Reading a nanobody interface with 8-oxo-dGTP diphosphatase

The target is an 8-oxo-dGTP diphosphatase from Fodinicurvataceae, and the binder is a nanobody. Every structure and binding effect here is a computed guess, presumably a sensible one, and none is measured.

Target sequence: MIDFDAPEPGRDYVKRPGSYAIAFKPGSGLLLVETRDGWEIPGGGIEPGETGEQALARELLEETGYRLVEARPLVCVRQWLTKPVEGKFFHKYATFYQVALEDSGHPPSEAGHRPFWGSPAEAYGRMAESSHEWILGLVVERLLEKLRAA

Starting nanobody: QVQLQESGGGLVQAGGSLRLSCAASERIFREYDIGWFRQAPGREREFLAQIKFVFGGTYYAESVKDRTTISRDNAKNTVYLEMNNLNADDTGIYFCAATPNFNPDRIAYYHYWGQGTQVTVSS

Predicted complex (target, then binder):
Amino acid sequence: MIDFDAPEPGRDYVKRPGSYAIAFKPGSGLLLVETRDGWEIPGGGIEPGETGEQALARELLEETGYRLVEARPLVCVRQWLTKPVEGKFFHKYATFYQVALEDSGHPPSEAGHRPFWGSPAEAYGRMAESSHEWILGLVVERLLEKLRAA
Amino acid sequence: QVQLQESGGGLVQAGGSLRLSCAASERIFREYDIGWFRQAPGREREFLAQIKFVFGGTYYAESVKDRTTISRDNAKNTVYLEMNNLNADDTGIYFCAATPNFNPDRIAYYHYWGQGTQVTVSS
């Protein structure tokens, strides 16, 4: 399991499991979210009492307005966050899923997140987090499917 | 198991050139950015150059950018470092290393390291 970035000496980190959605739409590209810190793969932290797929469904609806239909796990990674979130530094445990989506008929509800379909090649170099950038690189190089074959 | 293996070191005359090879496993070569570092006697490892697995983007340390080229050969799963106009300060152990992270010059971000190859520049 890849562990992205590195911990700073003497800093306390909190473990944060999370679920992230890789969604393709032929002719439109990859589902992404623009934030103040750069572009992200949609997803987020698993809340107490949720499964990984329940968190994925909730985050997708909140950030993108899409409803999760099907999810298949592709890869799990860890990442030492370099910026605090809500006053805490996280050591993320991220599962990336390939997903099928449908329009919920509702707009996204999370402020500061702007969903869009984008070209993976144009997104490469613009992702806010190293793990998301690495996923984009695999998409561009058509290596993501090879993770499933292993 | 060896993931990265350097070769091409040895004795070089001042003013000469070097060409080092980093043979990588298929997985490392296809999924990781590969960089070169060096370590002079009694000094810390310093970043020289990196080449990305996506689009072949390159990054160079300012101190060597005018005489250094990093490249990749996809058929051989190999990354090369070429450096010209060598001097005694270029003597040291040269390492290739691989990272999934996007900051090219942070040594702590490199997950795989070769064993190193000695380069000695004589006057």

The site combines a helical surface, including S130, E133, W134, G137, L138, V140 and E141, with loop residues such as Y124 and the acidic stretch from I2 to E8. Numbering runs sequentially along each chain and follows no antibody scheme. Every substitution is in the binder, and each mutant is made from and compared with the best design so far.

What does H111Q do? In the binder's CDR3 loop, H111 rests against target D3 and hydrogen-bonds to its backbone.

Prediction: Computed binding goes down, and H111 stays. Glutamine keeps the hydrogen bond but loses the packing, while binder F55 loses contact with target Y124. The flat histidine ring may provide a fit that a neutral, flexible amide does not make up for.

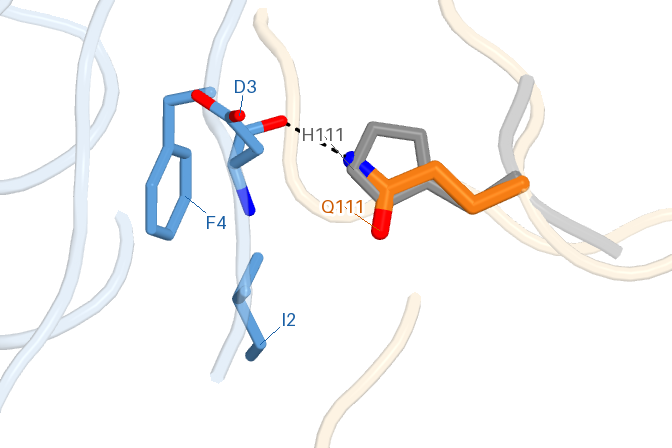
H111Q near target I2, D3 and F4, with the old side chain gray, the new one orange and target residues blue. Only one of the repeated predictions is pictured each time, with dashes for its possible hydrogen bonds; a bond that most other predictions lack is treated as absent in the text.

How does R30T+V54L+F102S fare? R30 in CDR1 touches target L143 near the like-charged K146, V54 in CDR2 meets target Y124, G137 and V140, and F102 in CDR3 lies against target E129, S130 and E133.

Prediction: The combination is predicted to be very damaging and is dropped. The binder cannot be placed reliably, so its new contacts are unknown and no single substitution can be blamed.

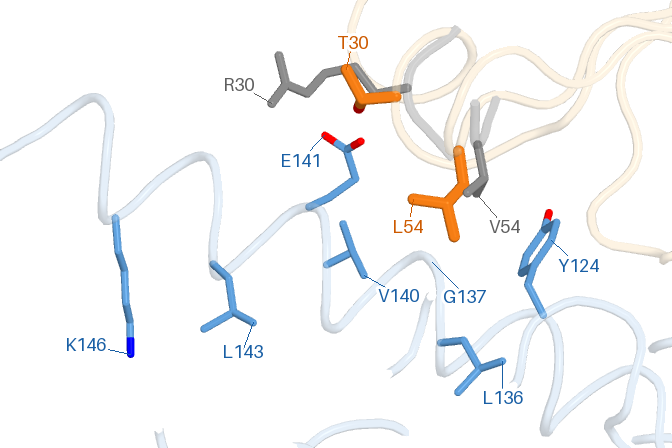
V54L and R30T with target residues including Y124, G137, V140, L143 and K146.

What follows from K52D+F55M+Y109A? In CDR2, K52 grazes target Y124 and F55 sits against target Y124 and V140. In CDR3, Y109 covers target D5 and A6.

Prediction: Predicted binding is much weaker, with no dependable bound arrangement, and the starting design stands. Removing both aromatic rings may cost packing, and aspartate may suit this acidic target poorly, but these effects cannot be separated.

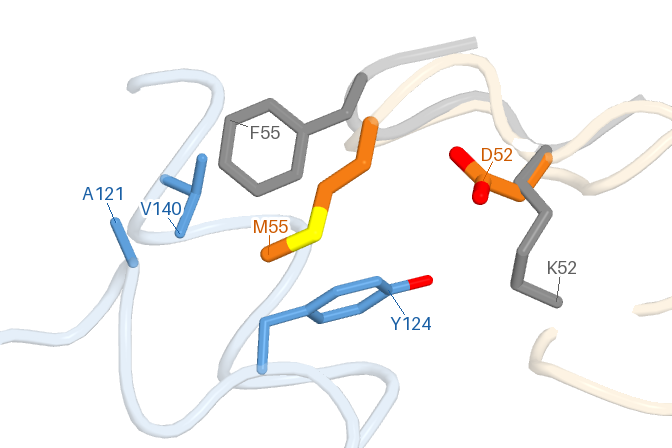
F55M and K52D, overlaid on the earlier design's pose, beside target A121, Y124 and V140.

What happens with F102P, which replaces the CDR3 ring lying against target E129, S130 and E133?

Prediction: The substitution is predicted to be advantageous and is carried forward. Proline still touches target S130 and E133, though not E129, and neighboring binder N101 gains a hydrogen bond to target D5. Proline restricts the backbone and may steady this version of the loop.

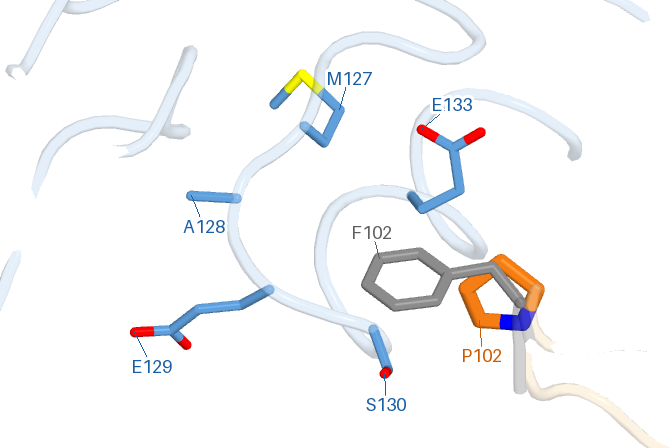
F102P beside target residues including E129, S130 and E133.

What is the effect of H111K, given that the histidine leans on target D3 and bonds to its backbone?

Prediction: Computed binding is about level, so H111 remains. Lysine gives up the packing but hydrogen-bonds to the backbones of target D3 and D5, while contacts along the helical surface shift. That reach and a positive charge near acidic residues may compensate in a way glutamine cannot.

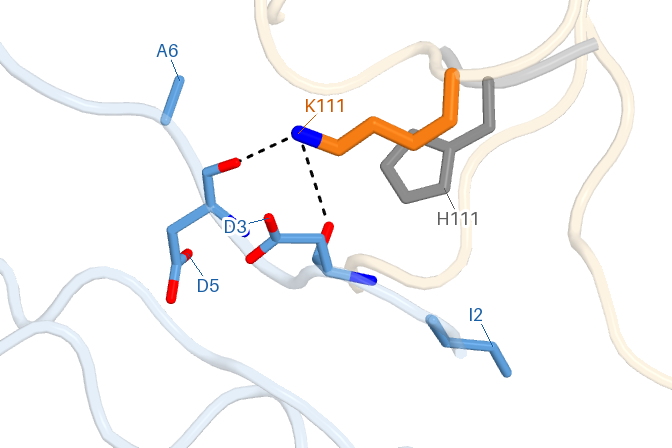
H111K with target I2, D3, D5 and A6.

How does the design respond to R30Y+Y32K+F55M? Binder R30 now touches target L143 and K146, Y32 in CDR1 contacts target I2, and F55 meets target Y124 and V140.

Prediction: Computed binding drops sharply, and the mutant is set aside. No trustworthy complex emerges. Lysine may be a poor partner for the hydrophobic I2, and methionine may not replace the F55 ring, though neither is tested alone.

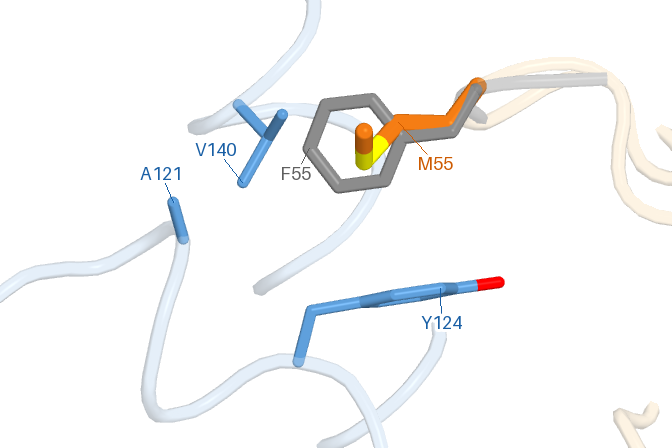
F55M, superimposed on the earlier design's pose, with target A121, Y124 and V140.

What about E31L+N101G+A108G? E31 in CDR1 makes a backbone hydrogen bond with target W134 and touches L138. In CDR3, N101 rests on target F4 and hydrogen-bonds to D5 and S130, while A108 only brushes target A6.

Prediction: This set is predicted to be severely damaging and is not kept. The binder's position becomes too uncertain to read contacts. Glycine at 101 cannot make side-chain hydrogen bonds, and the added glycines may loosen CDR3.

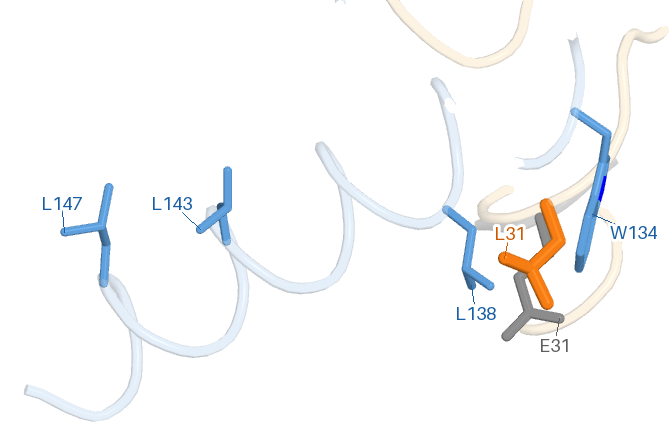
E31L near target W134, L138, L143 and L147.

What does Y109K do where the CDR3 tyrosine lies over target D5 and A6?

Prediction: It is predicted to be tolerated without benefit, and Y109 stays. Lysine keeps contact with D5 and forms a salt bridge to it, but binder N101 loses a hydrogen bond to the same residue. These and other small shifts may cancel.

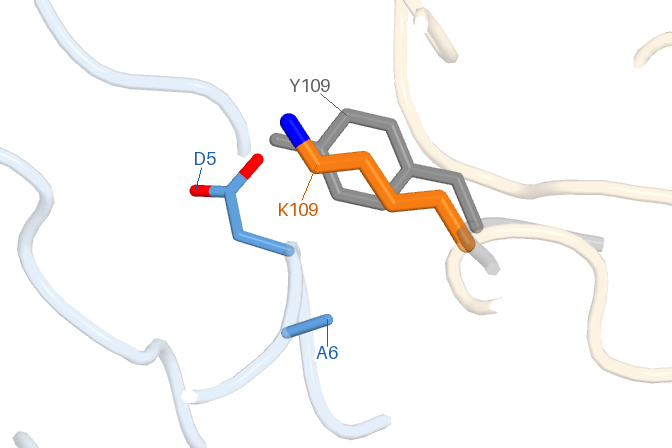
Y109K beside target D5 and A6.

How does F55Y fare, adding a hydroxyl to the CDR2 ring that contacts target Y124 and V140?

Prediction: Predicted binding is weaker, so F55 is retained. Tyrosine keeps those contacts and adds target A121, while binder R30 leaves target L143 and forms a salt bridge with E145. The contacts do not clearly explain the decline.

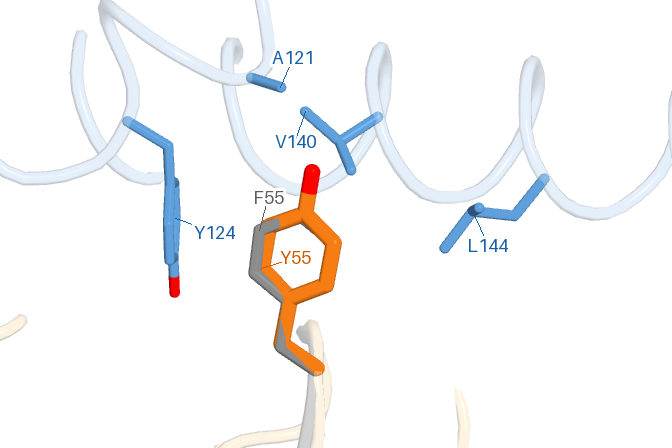
F55Y among target A121, Y124, V140 and L144.

What comes of E31L+D33N+N101S? Binder E31 has its backbone bond with target W134 and contact with L138, D33 in CDR1 has no consistent target partner, and N101 touches target F4 and bonds to D5 and S130.

Prediction: Predicted binding is stronger, and all three substitutions join F102P in the best design so far. L31 keeps the W134 bond but loses L138, N33 still has no consistent partner, and S101 keeps hydrogen bonds to D5 while releasing F4 and S130. CDR2 also shifts, with F53 reaching target L143 and F55 gaining a backbone hydrogen bond with target E141.

Removing two negative charges may ease repulsion from the acidic target, although no substitution can be credited alone. E31L also appears in the discarded glycine mutant, so its companions evidently matter.

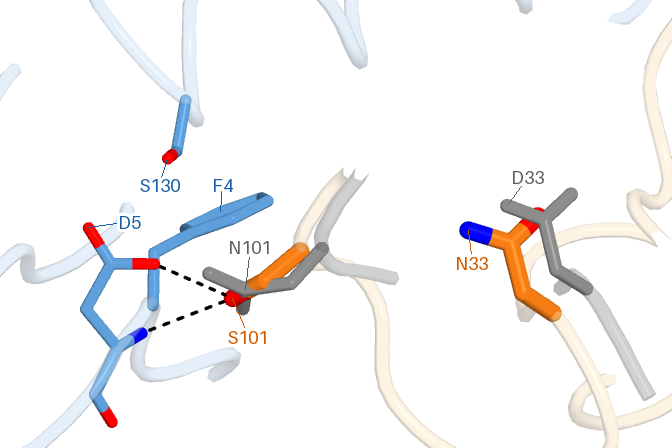
N101S and D33N with target F4, D5 and S130.

What does P102F do now, restoring phenylalanine where proline touches target S130 and E133?

Prediction: Computed binding hardly moves, and P102 stays. Phenylalanine spreads over target A128, E129, S130 and E133 and makes a backbone hydrogen bond with S130, while binder F53 loses target L138. Proline's earlier advantage seems to depend on the surrounding sequence.

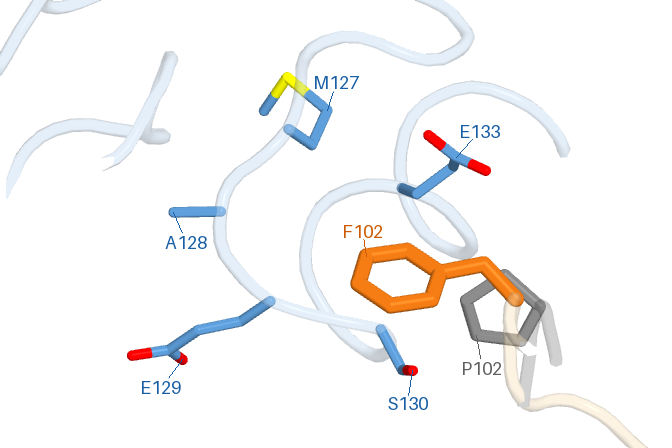
P102F with target residues including A128, E129, S130 and E133.

What results from F53T+A108M+Y109K? F53 in CDR2 lies across target W134, G137, L138 and L143. Binder A108 skims target D5 and A6, which Y109 contacts more fully.

Prediction: Computed binding falls steeply, no reliable placement is found, and the mutant is discarded. Since Y109K alone is tolerated in an earlier design, suspicion falls on the other two. Threonine probably cannot cover the hydrophobic patch under F53, though methionine could also crowd the target loop.

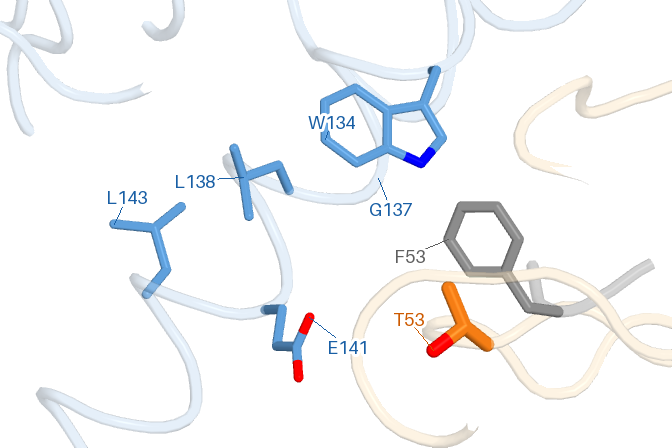
F53T facing target W134, G137, L138, E141 and L143.

How does V54A affect a CDR2 position that touches target Y124, G137 and E141?

Prediction: The smaller residue is predicted to be tolerated, but it brings no gain and is not adopted. Alanine keeps G137 and E141 and loses Y124. Binder F55 picks up target P120 and L136 while losing its bond with E141, so local repacking may absorb the change.

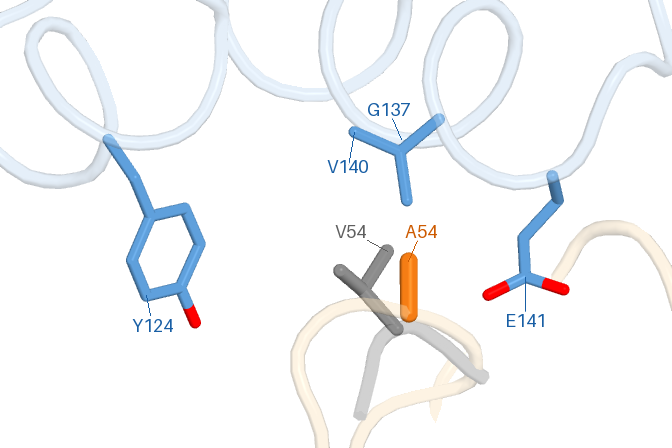
V54A with target Y124, G137, V140 and E141.

What happens with H111W? The histidine now hydrogen-bonds to the backbones of target D3 and D5 and rests against D3.

Prediction: Predicted binding is far weaker, and H111 is kept. The modelled complex is too uncertain to show new contacts. Tryptophan is plausibly too bulky for a close approach to the target backbone that histidine and the slender lysine and glutamine all manage.

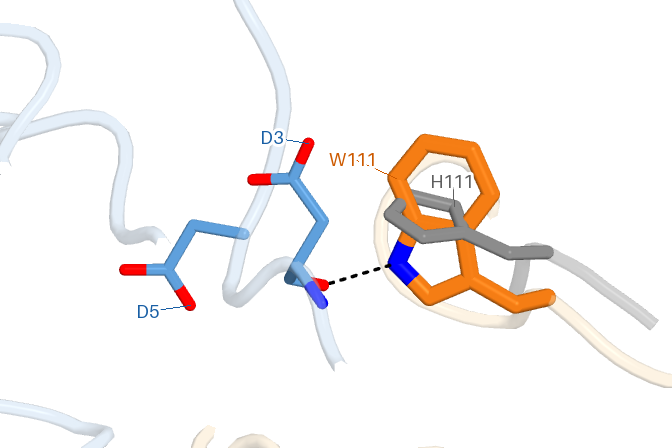
H111W beside target D3 and D5.

What does G57K do at a CDR2 position with no lasting target contact?

Prediction: Predicted binding is essentially unchanged, and G57 remains. Lysine finds no steady partner either, which suggests that extra positive charge does not help everywhere.

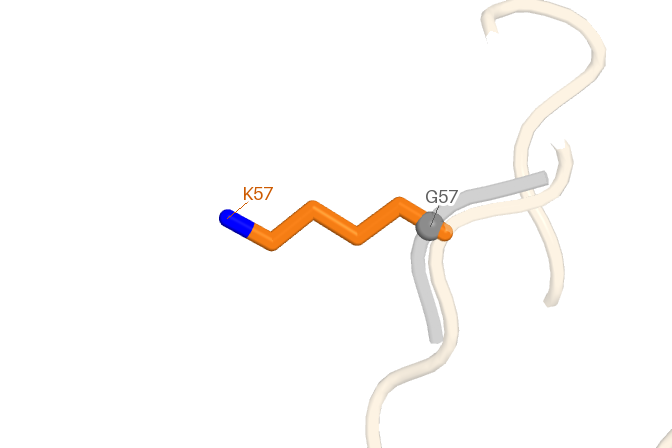
G57K, with no target residue near enough to be drawn.

How does F55Y fare in the present design, where F55 touches target V140 and has a backbone hydrogen bond with E141?

Prediction: This time it is predicted to be tolerated, though with no gain, so F55 stays. Tyrosine keeps both interactions and adds target Y124. The shifted CDR2 may accommodate the hydroxyl more easily than before.

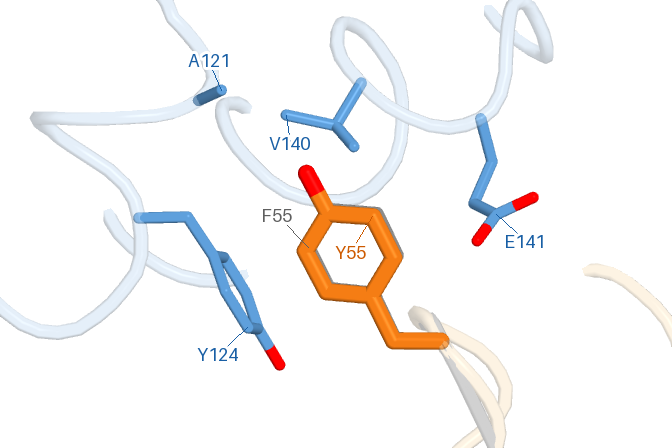
F55Y near target A121, Y124, V140 and E141.

What is the effect of K52S+F55P+P100G? Binder K52 lightly contacts target Y124, F55 meets target V140 and bonds with E141, and P100 in CDR3 nestles against target I2 and F4.

Prediction: The mutant is predicted to be highly damaging and is rejected, with no credible bound structure to inspect. Proline at 55 removes a backbone hydrogen-bond donor along with the aromatic ring, and glycine at 100 removes packing surface and stiffness. Either could contribute.

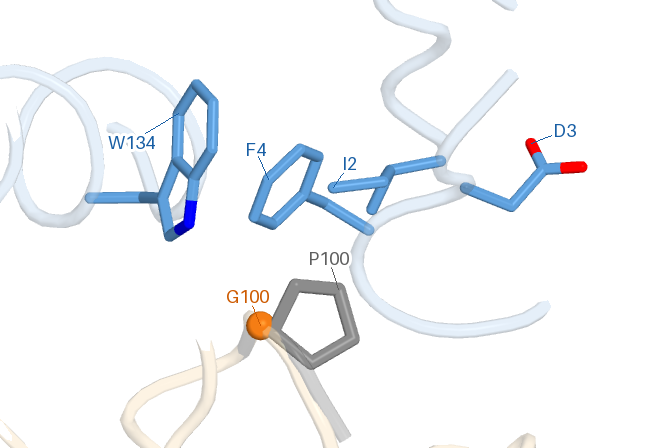
P100G with target I2, D3, F4 and W134.

The best design overall carries E31L+D33N+N101S+F102P, and its predicted binding is much stronger than that of the start, with a confidently modelled interface.

Final nanobody: QVQLQESGGGLVQAGGSLRLSCAASERIFRLYNIGWFRQAPGREREFLAQIKFVFGGTYYAESVKDRTTISRDNAKNTVYLEMNNLNADDTGIYFCAATPSPNPDRIAYYHYWGQGTQVTVSS

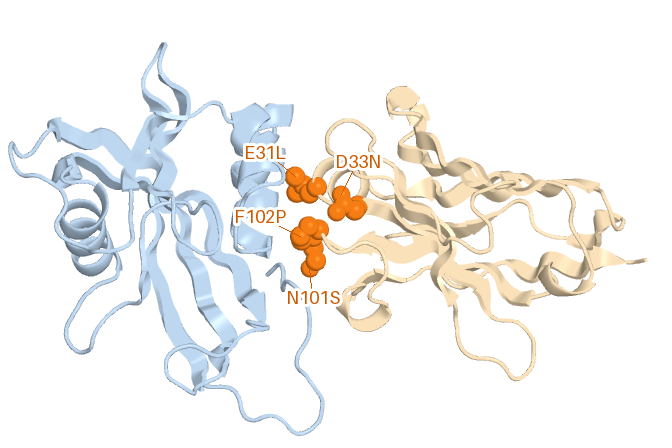
The whole final complex, with the target pale blue, the binder pale orange and side chains that differ from the start as orange spheres.

Against the target's helical surface, the predictions favor hydrophobic CDR2 side chains: F53 over target W134, G137, L138 and L143, a small valine or alanine at 54, and an aromatic ring at 55 against target V140. Phenylalanine is the safer choice there, since tyrosine's effect depends on context. Binder position 31 supplies a backbone bond with target W134, and position 102 accepts proline or phenylalanine against target S130 and E133 once the other substitutions are present.

Along the target's N-terminal loop, they favor keeping binder Y32 and P100 against target I2, a small hydrogen-bonding residue at 101 and tyrosine or lysine at 109 beside target D5, and histidine or lysine at 111 reaching the target backbone. Neutral residues at 31 and 33 are favored as a package with S101. The predictions argue against glutamine and especially tryptophan at 111 and, on the evidence of combined substitutions only, against stripping aromatic rings from CDR2 or putting glycines into CDR3.